Side-chain substitutions in a minibinder for a BLUF domain-containing protein

The target is a BLUF domain-containing protein from Sphingomonadales.

Target sequence: MRRIIYISRSLVDGDPDAIAGIVAGSVAWNTTAGITGMLWSDCANFAQVIEGASDRIELTMERIRRDPSHTDITVLLDRSILSRQFGDWSMRCAGDDEASAHGTSFMIGFAMGERTAASKRLYEIVLSSHAGNVG

Starting binder sequence: MERYMREAEKAAEKGDLDKLIQIKKEVVPMLPGKLRKKYERKLKKAIKDARENPFMIYWVFLLLHKVIKYLASQ

In silico complex, binder last:
Amino acid sequence: MRRIIYISRSLVDGDPDAIAGIVAGSVAWNTTAGITGMLWSDCANFAQVIEGASDRIELTMERIRRDPSHTDITVLLDRSILSRQFGDWSMRCAGDDEASAHGTSFMIGFAMGERTAASKRLYEIVLSSHAGNVG
Amino acid sequence: MERYMREAEKAAEKGDLDKLIQIKKEVVPMLPGKLRKKYERKLKKAIKDARENPFMIYWVFLLLHKVIKYLASQ
């Protein structure tokens, strides 16, 4: 089992219809590839985690790198894992709801633990994605 | 509001749930009535979860971050 965390620059500028399309396409691919994960999006950026078998992860990353919805992909984590932390969804765009709480907490904890410029970017993306209307 | 934000970030990094609870008691009452009640409920549950699983302290922080960010924009 392998986990990748990456950030990227959005080319869809937070358009909710474009993001819904990205999620739907990811669900379709990930379901057949046995990939699970979660997506955070603010207006300018994406952050994503994916988990799955190593060979399926490699194919999935090739798909991600070709996706015209984003550019400037920076991988922050690529490692072997014992078990999934994001296994409940083929893909889910995180909200401020309880279903997103564990995944978003994981990403914040990871970003705070890393002392790199990329981890500060991840931290800001996840916070900005979470900070919306309080209603 | 910036002081609350810095203190909340530092508390989350240190795993200091007691400090986050103190911040909640100071900032949540500043919310308008319906939002105050909503966030009192959300934070009560998040704090209970964080006592059972220290990893969930980051969720307490995220809820407070949102409250503080809202208050700063008013």

Every structure and every change in binding described here is a computational prediction, not an experimental observation.

Does predicted binding go up, go down or stay flat after K66→F, in helix 4 of the starting binder?

Result: Down. The lysine forms a salt bridge with target D96 and hydrogen bonds to the backbone of target H130 and N133. Phenylalanine rests against target H130, A131 and V134 but can make none of those polar links, and the salt bridge from binder K45 to target E98 also disappears. The new packing apparently cannot repay these losses. The starting sequence remains the working design, on which the next candidate is built.

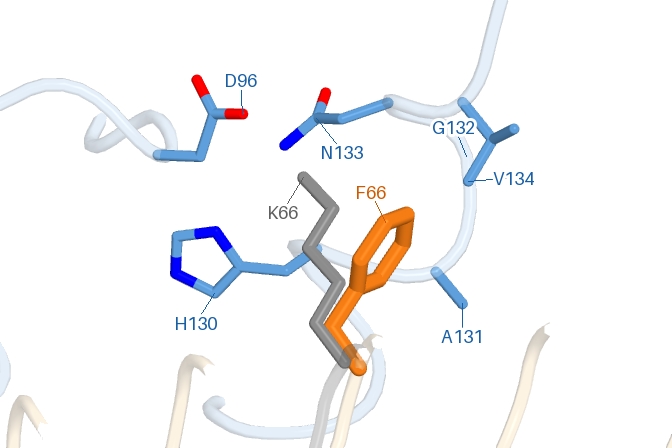
Binder K66→F with the old side chain in gray, the new one in orange, and target residues including D96, H130, N133 and V134 in blue. Here and below, any dashes link polar atoms that lie close in one sampled model; the text follows the consensus of the predictions, so the two can differ.

With K42→I in helix 3, is the binder expected to hold the target as well as before?

Result: Yes, about as well. The lysine only grazes target D96, and isoleucine has no lasting contact with the target, so there seems to be little to lose here at this stage. The working design keeps K42.

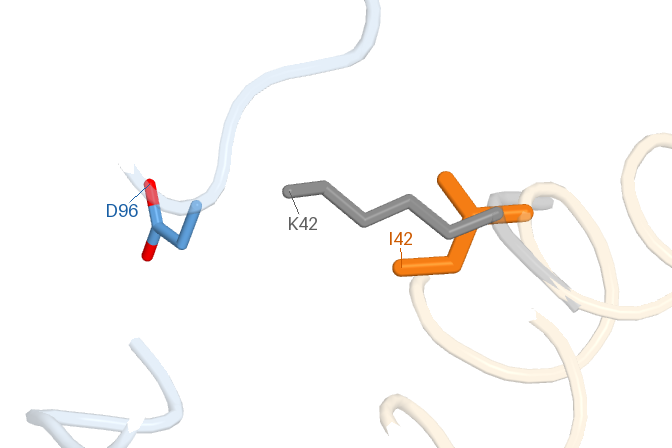
Binder K42→I beside target D96.

How do E9→V in helix 1 and F61→W in helix 4 together change modelled binding?

Result: They erode it. Binder E9 hydrogen bonds to target Y123, which valine merely brushes. The larger ring at binder position 61 keeps target I108 and Y123 but trades M112 for L127. The missing hydrogen bond, the altered packing or both could be responsible, and neither substitution is kept.

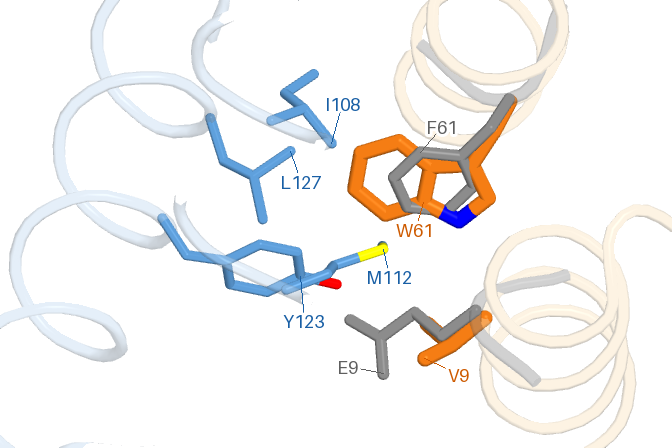
Binder E9→V and F61→W with target I108, M112, Y123 and L127.

Would L35→S in helix 3 make for stronger or weaker predicted binding?

Result: Neither; it seems equivalent. Leucine lies against target V134, whereas the small, polar serine only skims V134 and G135. Binder K38 loses its hydrogen bond to the backbone of target V134, while binder K42 gains one to that of target D96. The leucine's packing looks dispensable, or at least easy to offset, but the working design is unchanged.

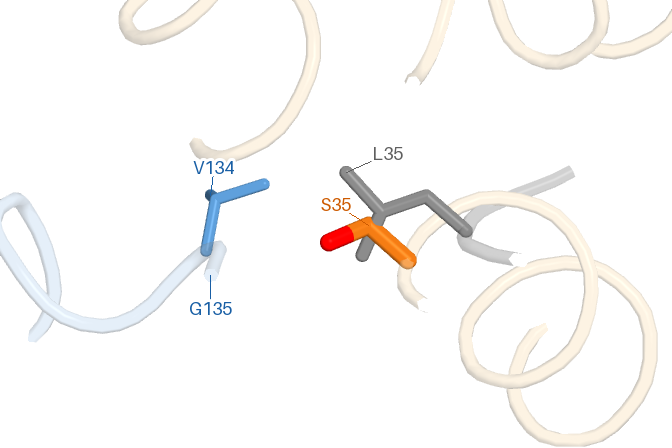
Binder L35→S near target V134 and G135.

Is computed binding up, down or flat after E13→D in helix 1?

Result: Flat. Aspartate keeps the charge but is a carbon shorter, and it hardly reaches target M112, against which glutamate rests. Binder A12 and F61 also lose touch with that methionine. Close packing on this side of it may matter little, or a new hydrogen bond from binder K42 to the backbone of target D96 may compensate. The working design retains E13.

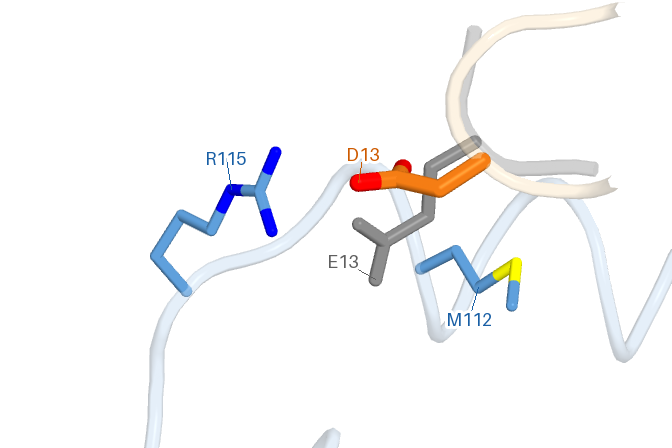
Binder E13→D with target M112 and R115.

Is a candidate carrying both E9→D in helix 1 and F61→V in helix 4 predicted to grip the target as well as the working design?

Result: No, it holds on less well in the model. Aspartate preserves the hydrogen bond to target Y123, but valine gives up the phenylalanine's packing against target I108, M112 and Y123. The salt bridge between binder K66 and target D96 goes too. Removing the ring is a plausible cause, although the paired substitutions cannot be judged separately. Both are dropped.

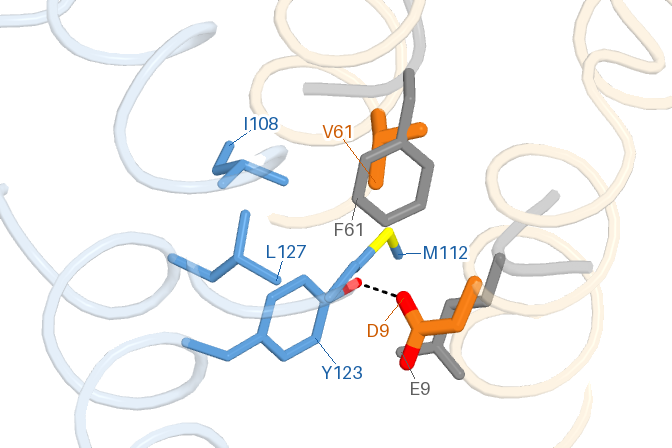
Binder E9→D and F61→V with target I108, M112, Y123 and L127.

What does H65→N in helix 4 do to predicted binding?

Result: It leaves binding much as it is. The histidine ring leans on target L127, and the smaller asparagine makes only glancing contact there. This suggests that a ring is not essential at this position, though removing it brings no benefit. Binder H65 stays.

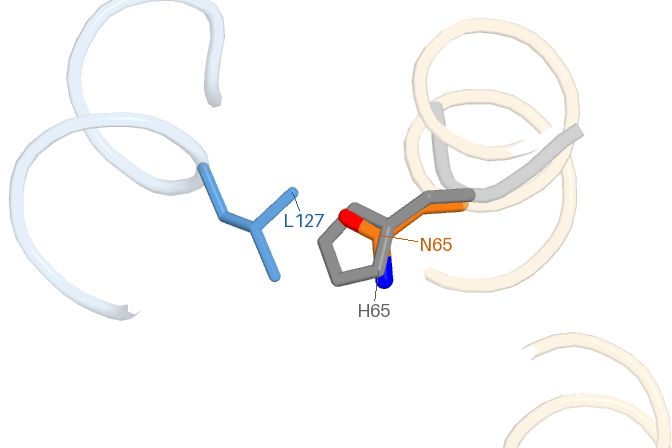
Binder H65→N next to target L127.

Would the E13→Q candidate, altered in helix 1, be expected to bind more strongly or more weakly?

Result: Neither; the two look equivalent. Glutamine has the reach of glutamate without its charge, and it sits against target M112 in the same way. Together with the aspartate candidate, this implies that neither charge nor exact length is critical at binder position 13. The substitution is not carried forward.

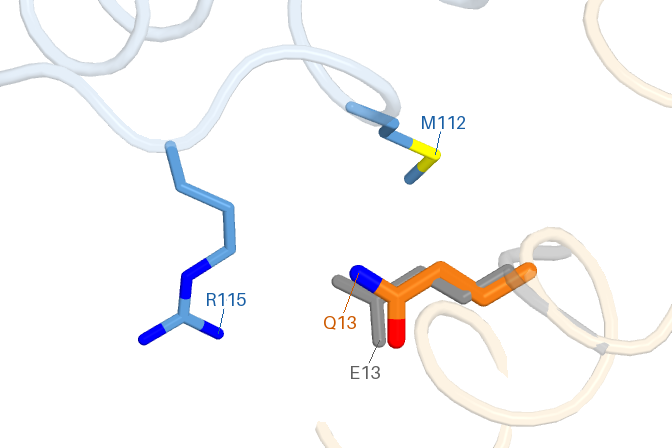
Binder E13→Q with target M112 and R115.

Does modelled binding rise, fall or stay level after A12→I in helix 1?

Result: It stays level. Isoleucine contacts target M112, as alanine does. Nearby, binder E9 loses its hydrogen bond to target Y123, while farther off, binder K38 and K42 gain salt bridges to target D96. The gains and losses may roughly cancel. The working design keeps A12.

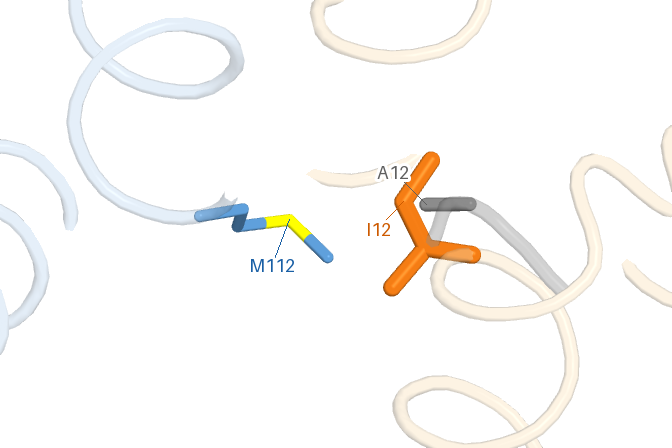
Binder A12→I beside target M112.

With E9→M in helix 1, is the binder still predicted to hold on as firmly?

Result: No, its predicted hold is weaker. Methionine lies against target Y123 instead of hydrogen bonding to it, and binder K66 loses its salt bridge to target D96. A polar partner seems to suit the tyrosine's hydroxyl better than a greasy one. Yet A12→I loses the same hydrogen bond without penalty, so the cost may depend on whether other polar contacts make up for it. Binder E9 is retained.

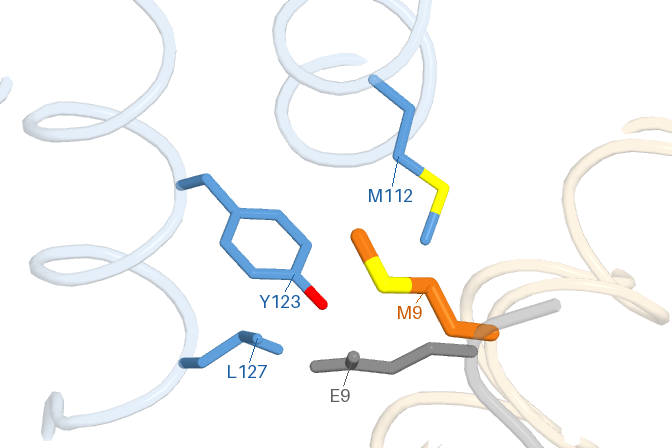
Binder E9→M with target M112, Y123 and L127.

How is computed binding affected by Y4→K in helix 1 combined with G15→Q in a binder loop?

Result: It gets a boost. Neither position has a persistent contact with the target before or after, so the contacts do not explain the gain, and neither substitution can be credited alone. This candidate becomes the working design, carrying K4 and Q15 forward.

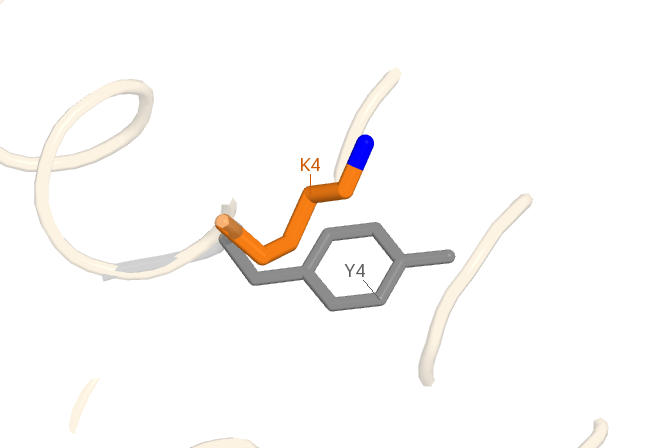
Binder Y4→K, with no target residue near enough to be drawn.

Would adding L62→F in helix 4 give a stronger or a weaker binder in the model?

Result: Stronger, it seems. Leucine contacts target T104, I108 and H130, with a backbone hydrogen bond to the last. Phenylalanine keeps T104 and I108, leaves H130, and extends to target D96 and L127. The broad ring probably fills this largely nonpolar patch more completely.

The polar contacts shift as well. Binder K38 lets go of the backbone of target V134 and G135, and both it and binder K42 form salt bridges with target D96, which may add to the gain. F62 joins the working design.

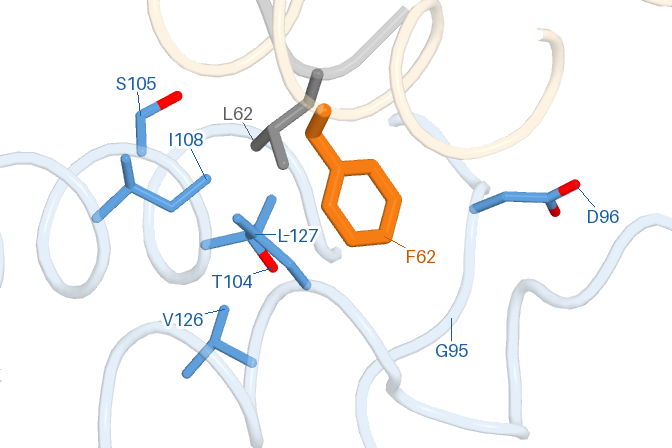
Binder L62→F among target residues including D96, T104, I108 and L127.

Up, down or flat: where does predicted binding go after P54→S in helix 4?

Result: Flat. Neither proline nor serine makes sustained contact with the target. Replacing proline generally frees the backbone, but any such effect seems unimportant here. The working design keeps P54.

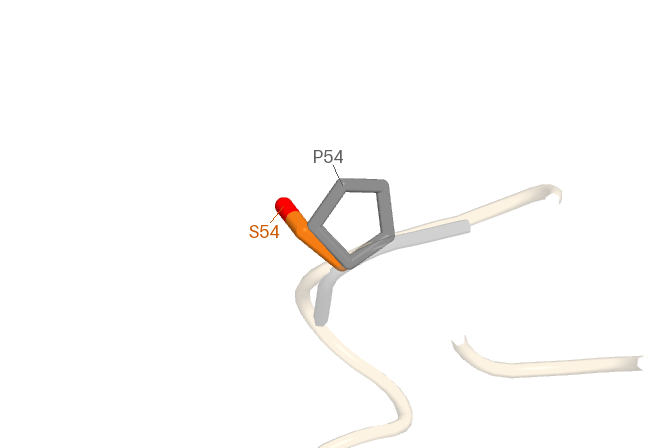
Binder P54→S, with no target residue close enough to show.

Is the F62→Y candidate, changed in helix 4, expected to hold the target as well as before?

Result: Yes, just about as well. Tyrosine meets the same target residues as phenylalanine: D96, T104, I108 and L127. The shared aromatic ring appears to be what counts, while the added hydroxyl is accommodated without forming a new hydrogen bond. Binder F62 stays.

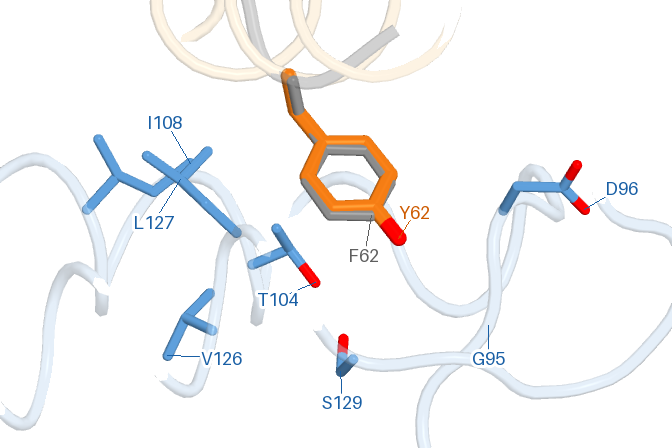
Binder F62→Y among target residues including D96, T104, I108 and L127.

How does L35→I in helix 3 change modelled binding?

Result: It leaves it essentially unchanged. Both side chains are hydrophobic and of similar size, and both rest on target V134. Binder W59 picks up a contact with target S100, to no evident advantage. As with serine earlier, the position appears tolerant, and the working design retains L35.

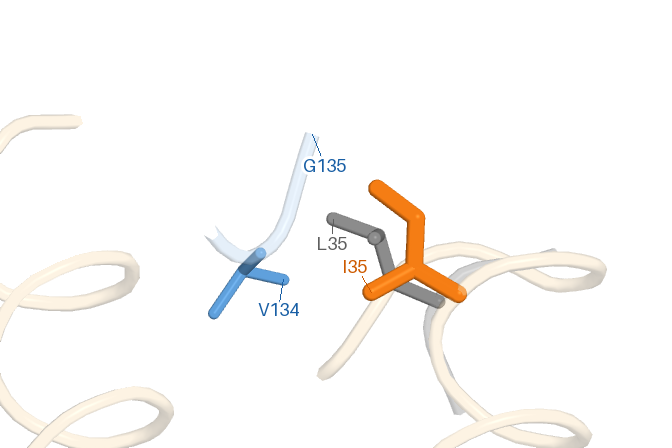
Binder L35→I near target V134 and G135.

Would F55→M in helix 4 strengthen or weaken predicted binding?

Result: Strengthen it, apparently. In the working design, the phenylalanine lies against target S105 and F106. Methionine keeps both and also reaches target H102, a contact that the phenylalanine has in the starting design but lacks by this stage. A flexible, unbranched side chain may follow this helical surface better than a rigid ring. Binder W59 also gains target S100, though the same contact accompanies L35→I without a benefit. M55 enters the working design.

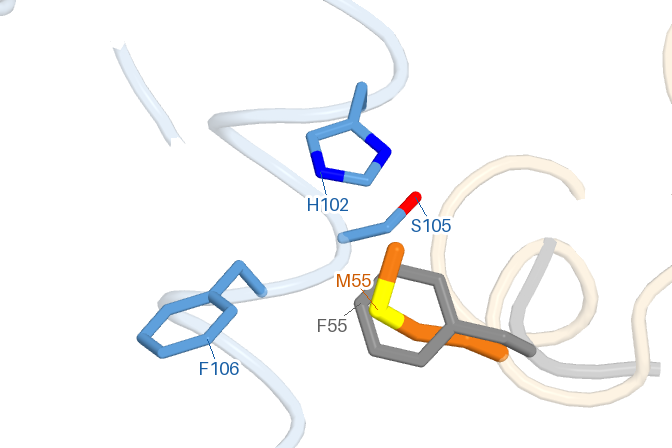
Binder F55→M with target H102, S105 and F106.

Is expected binding up, down or flat after A12→F in helix 1?

Result: Down. Alanine now scarcely meets target M112, and phenylalanine settles against both I108 and M112 of the target. However, binder E9 loses its hydrogen bond and packing with target Y123, and binder E13 comes away from target M112. The bulky ring seems to win its contacts at its neighbors' expense and, unlike isoleucine earlier, comes with no new salt bridges to offset that. The substitution is discarded.

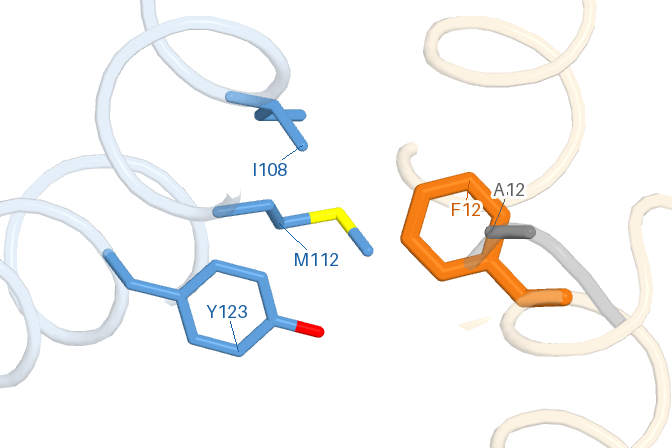
Binder A12→F with target I108, M112 and Y123.

Which design comes out best overall? It is the one combining Y4→K, G15→Q, F55→M and L62→F. It is predicted to bind far better than the starting design, and its interface is modelled with confidence.

Final binder sequence: MERKMREAEKAAEKQDLDKLIQIKKEVVPMLPGKLRKKYERKLKKAIKDARENPMMIYWVFFLLHKVIKYLASQ

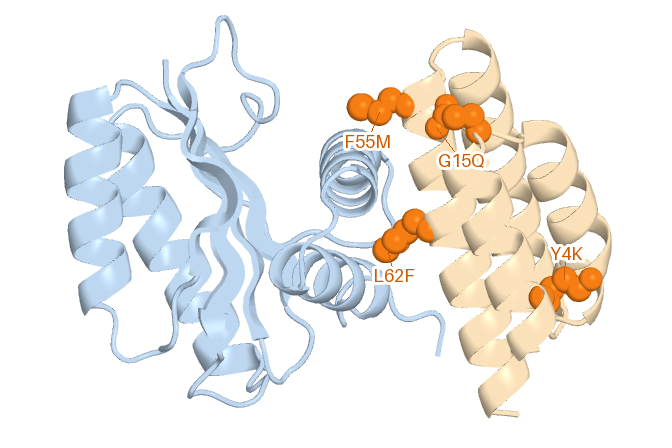
The whole final complex, with the target in pale blue, the binder in pale orange, and the side chains that differ from the start as orange spheres.

What, then, does this target want from a binder? The predictions favor a hydrophobic and aromatic face on binder helix 4. Position 62 does best with a ring, either phenylalanine or tyrosine, spanning target D96, T104, I108 and L127. Position 55 does better with methionine than phenylalanine against target H102, S105 and F106. Binder F61 covers target M112, Y123 and L127, and candidates with tryptophan or valine there fare worse, although both also alter binder E9. Binder M56, Y58 and W59 line the target's surface between D96 and M112, but no substitution tests them.

Around that face, the predictions favor polar partners. In the final design, binder K38 and K42 pair with target D96, binder K45 pairs with target E98, and binder E9 hydrogen bonds to target Y123. Binder K66 no longer bridges to target D96 and now bonds to the backbone of target L127 and S129. Binder positions 13, 35, 54 and 65 tolerate the substitutions tried, as does 42 before its salt bridge forms, and the pair K4 and Q15 helps for reasons the contacts do not reveal. The predictions argue against exchanging binder E9 or K66 for a hydrophobic side chain, and against a bulky ring at binder position 12. In each case, the new packing comes at the cost of polar contacts that appear to be worth more.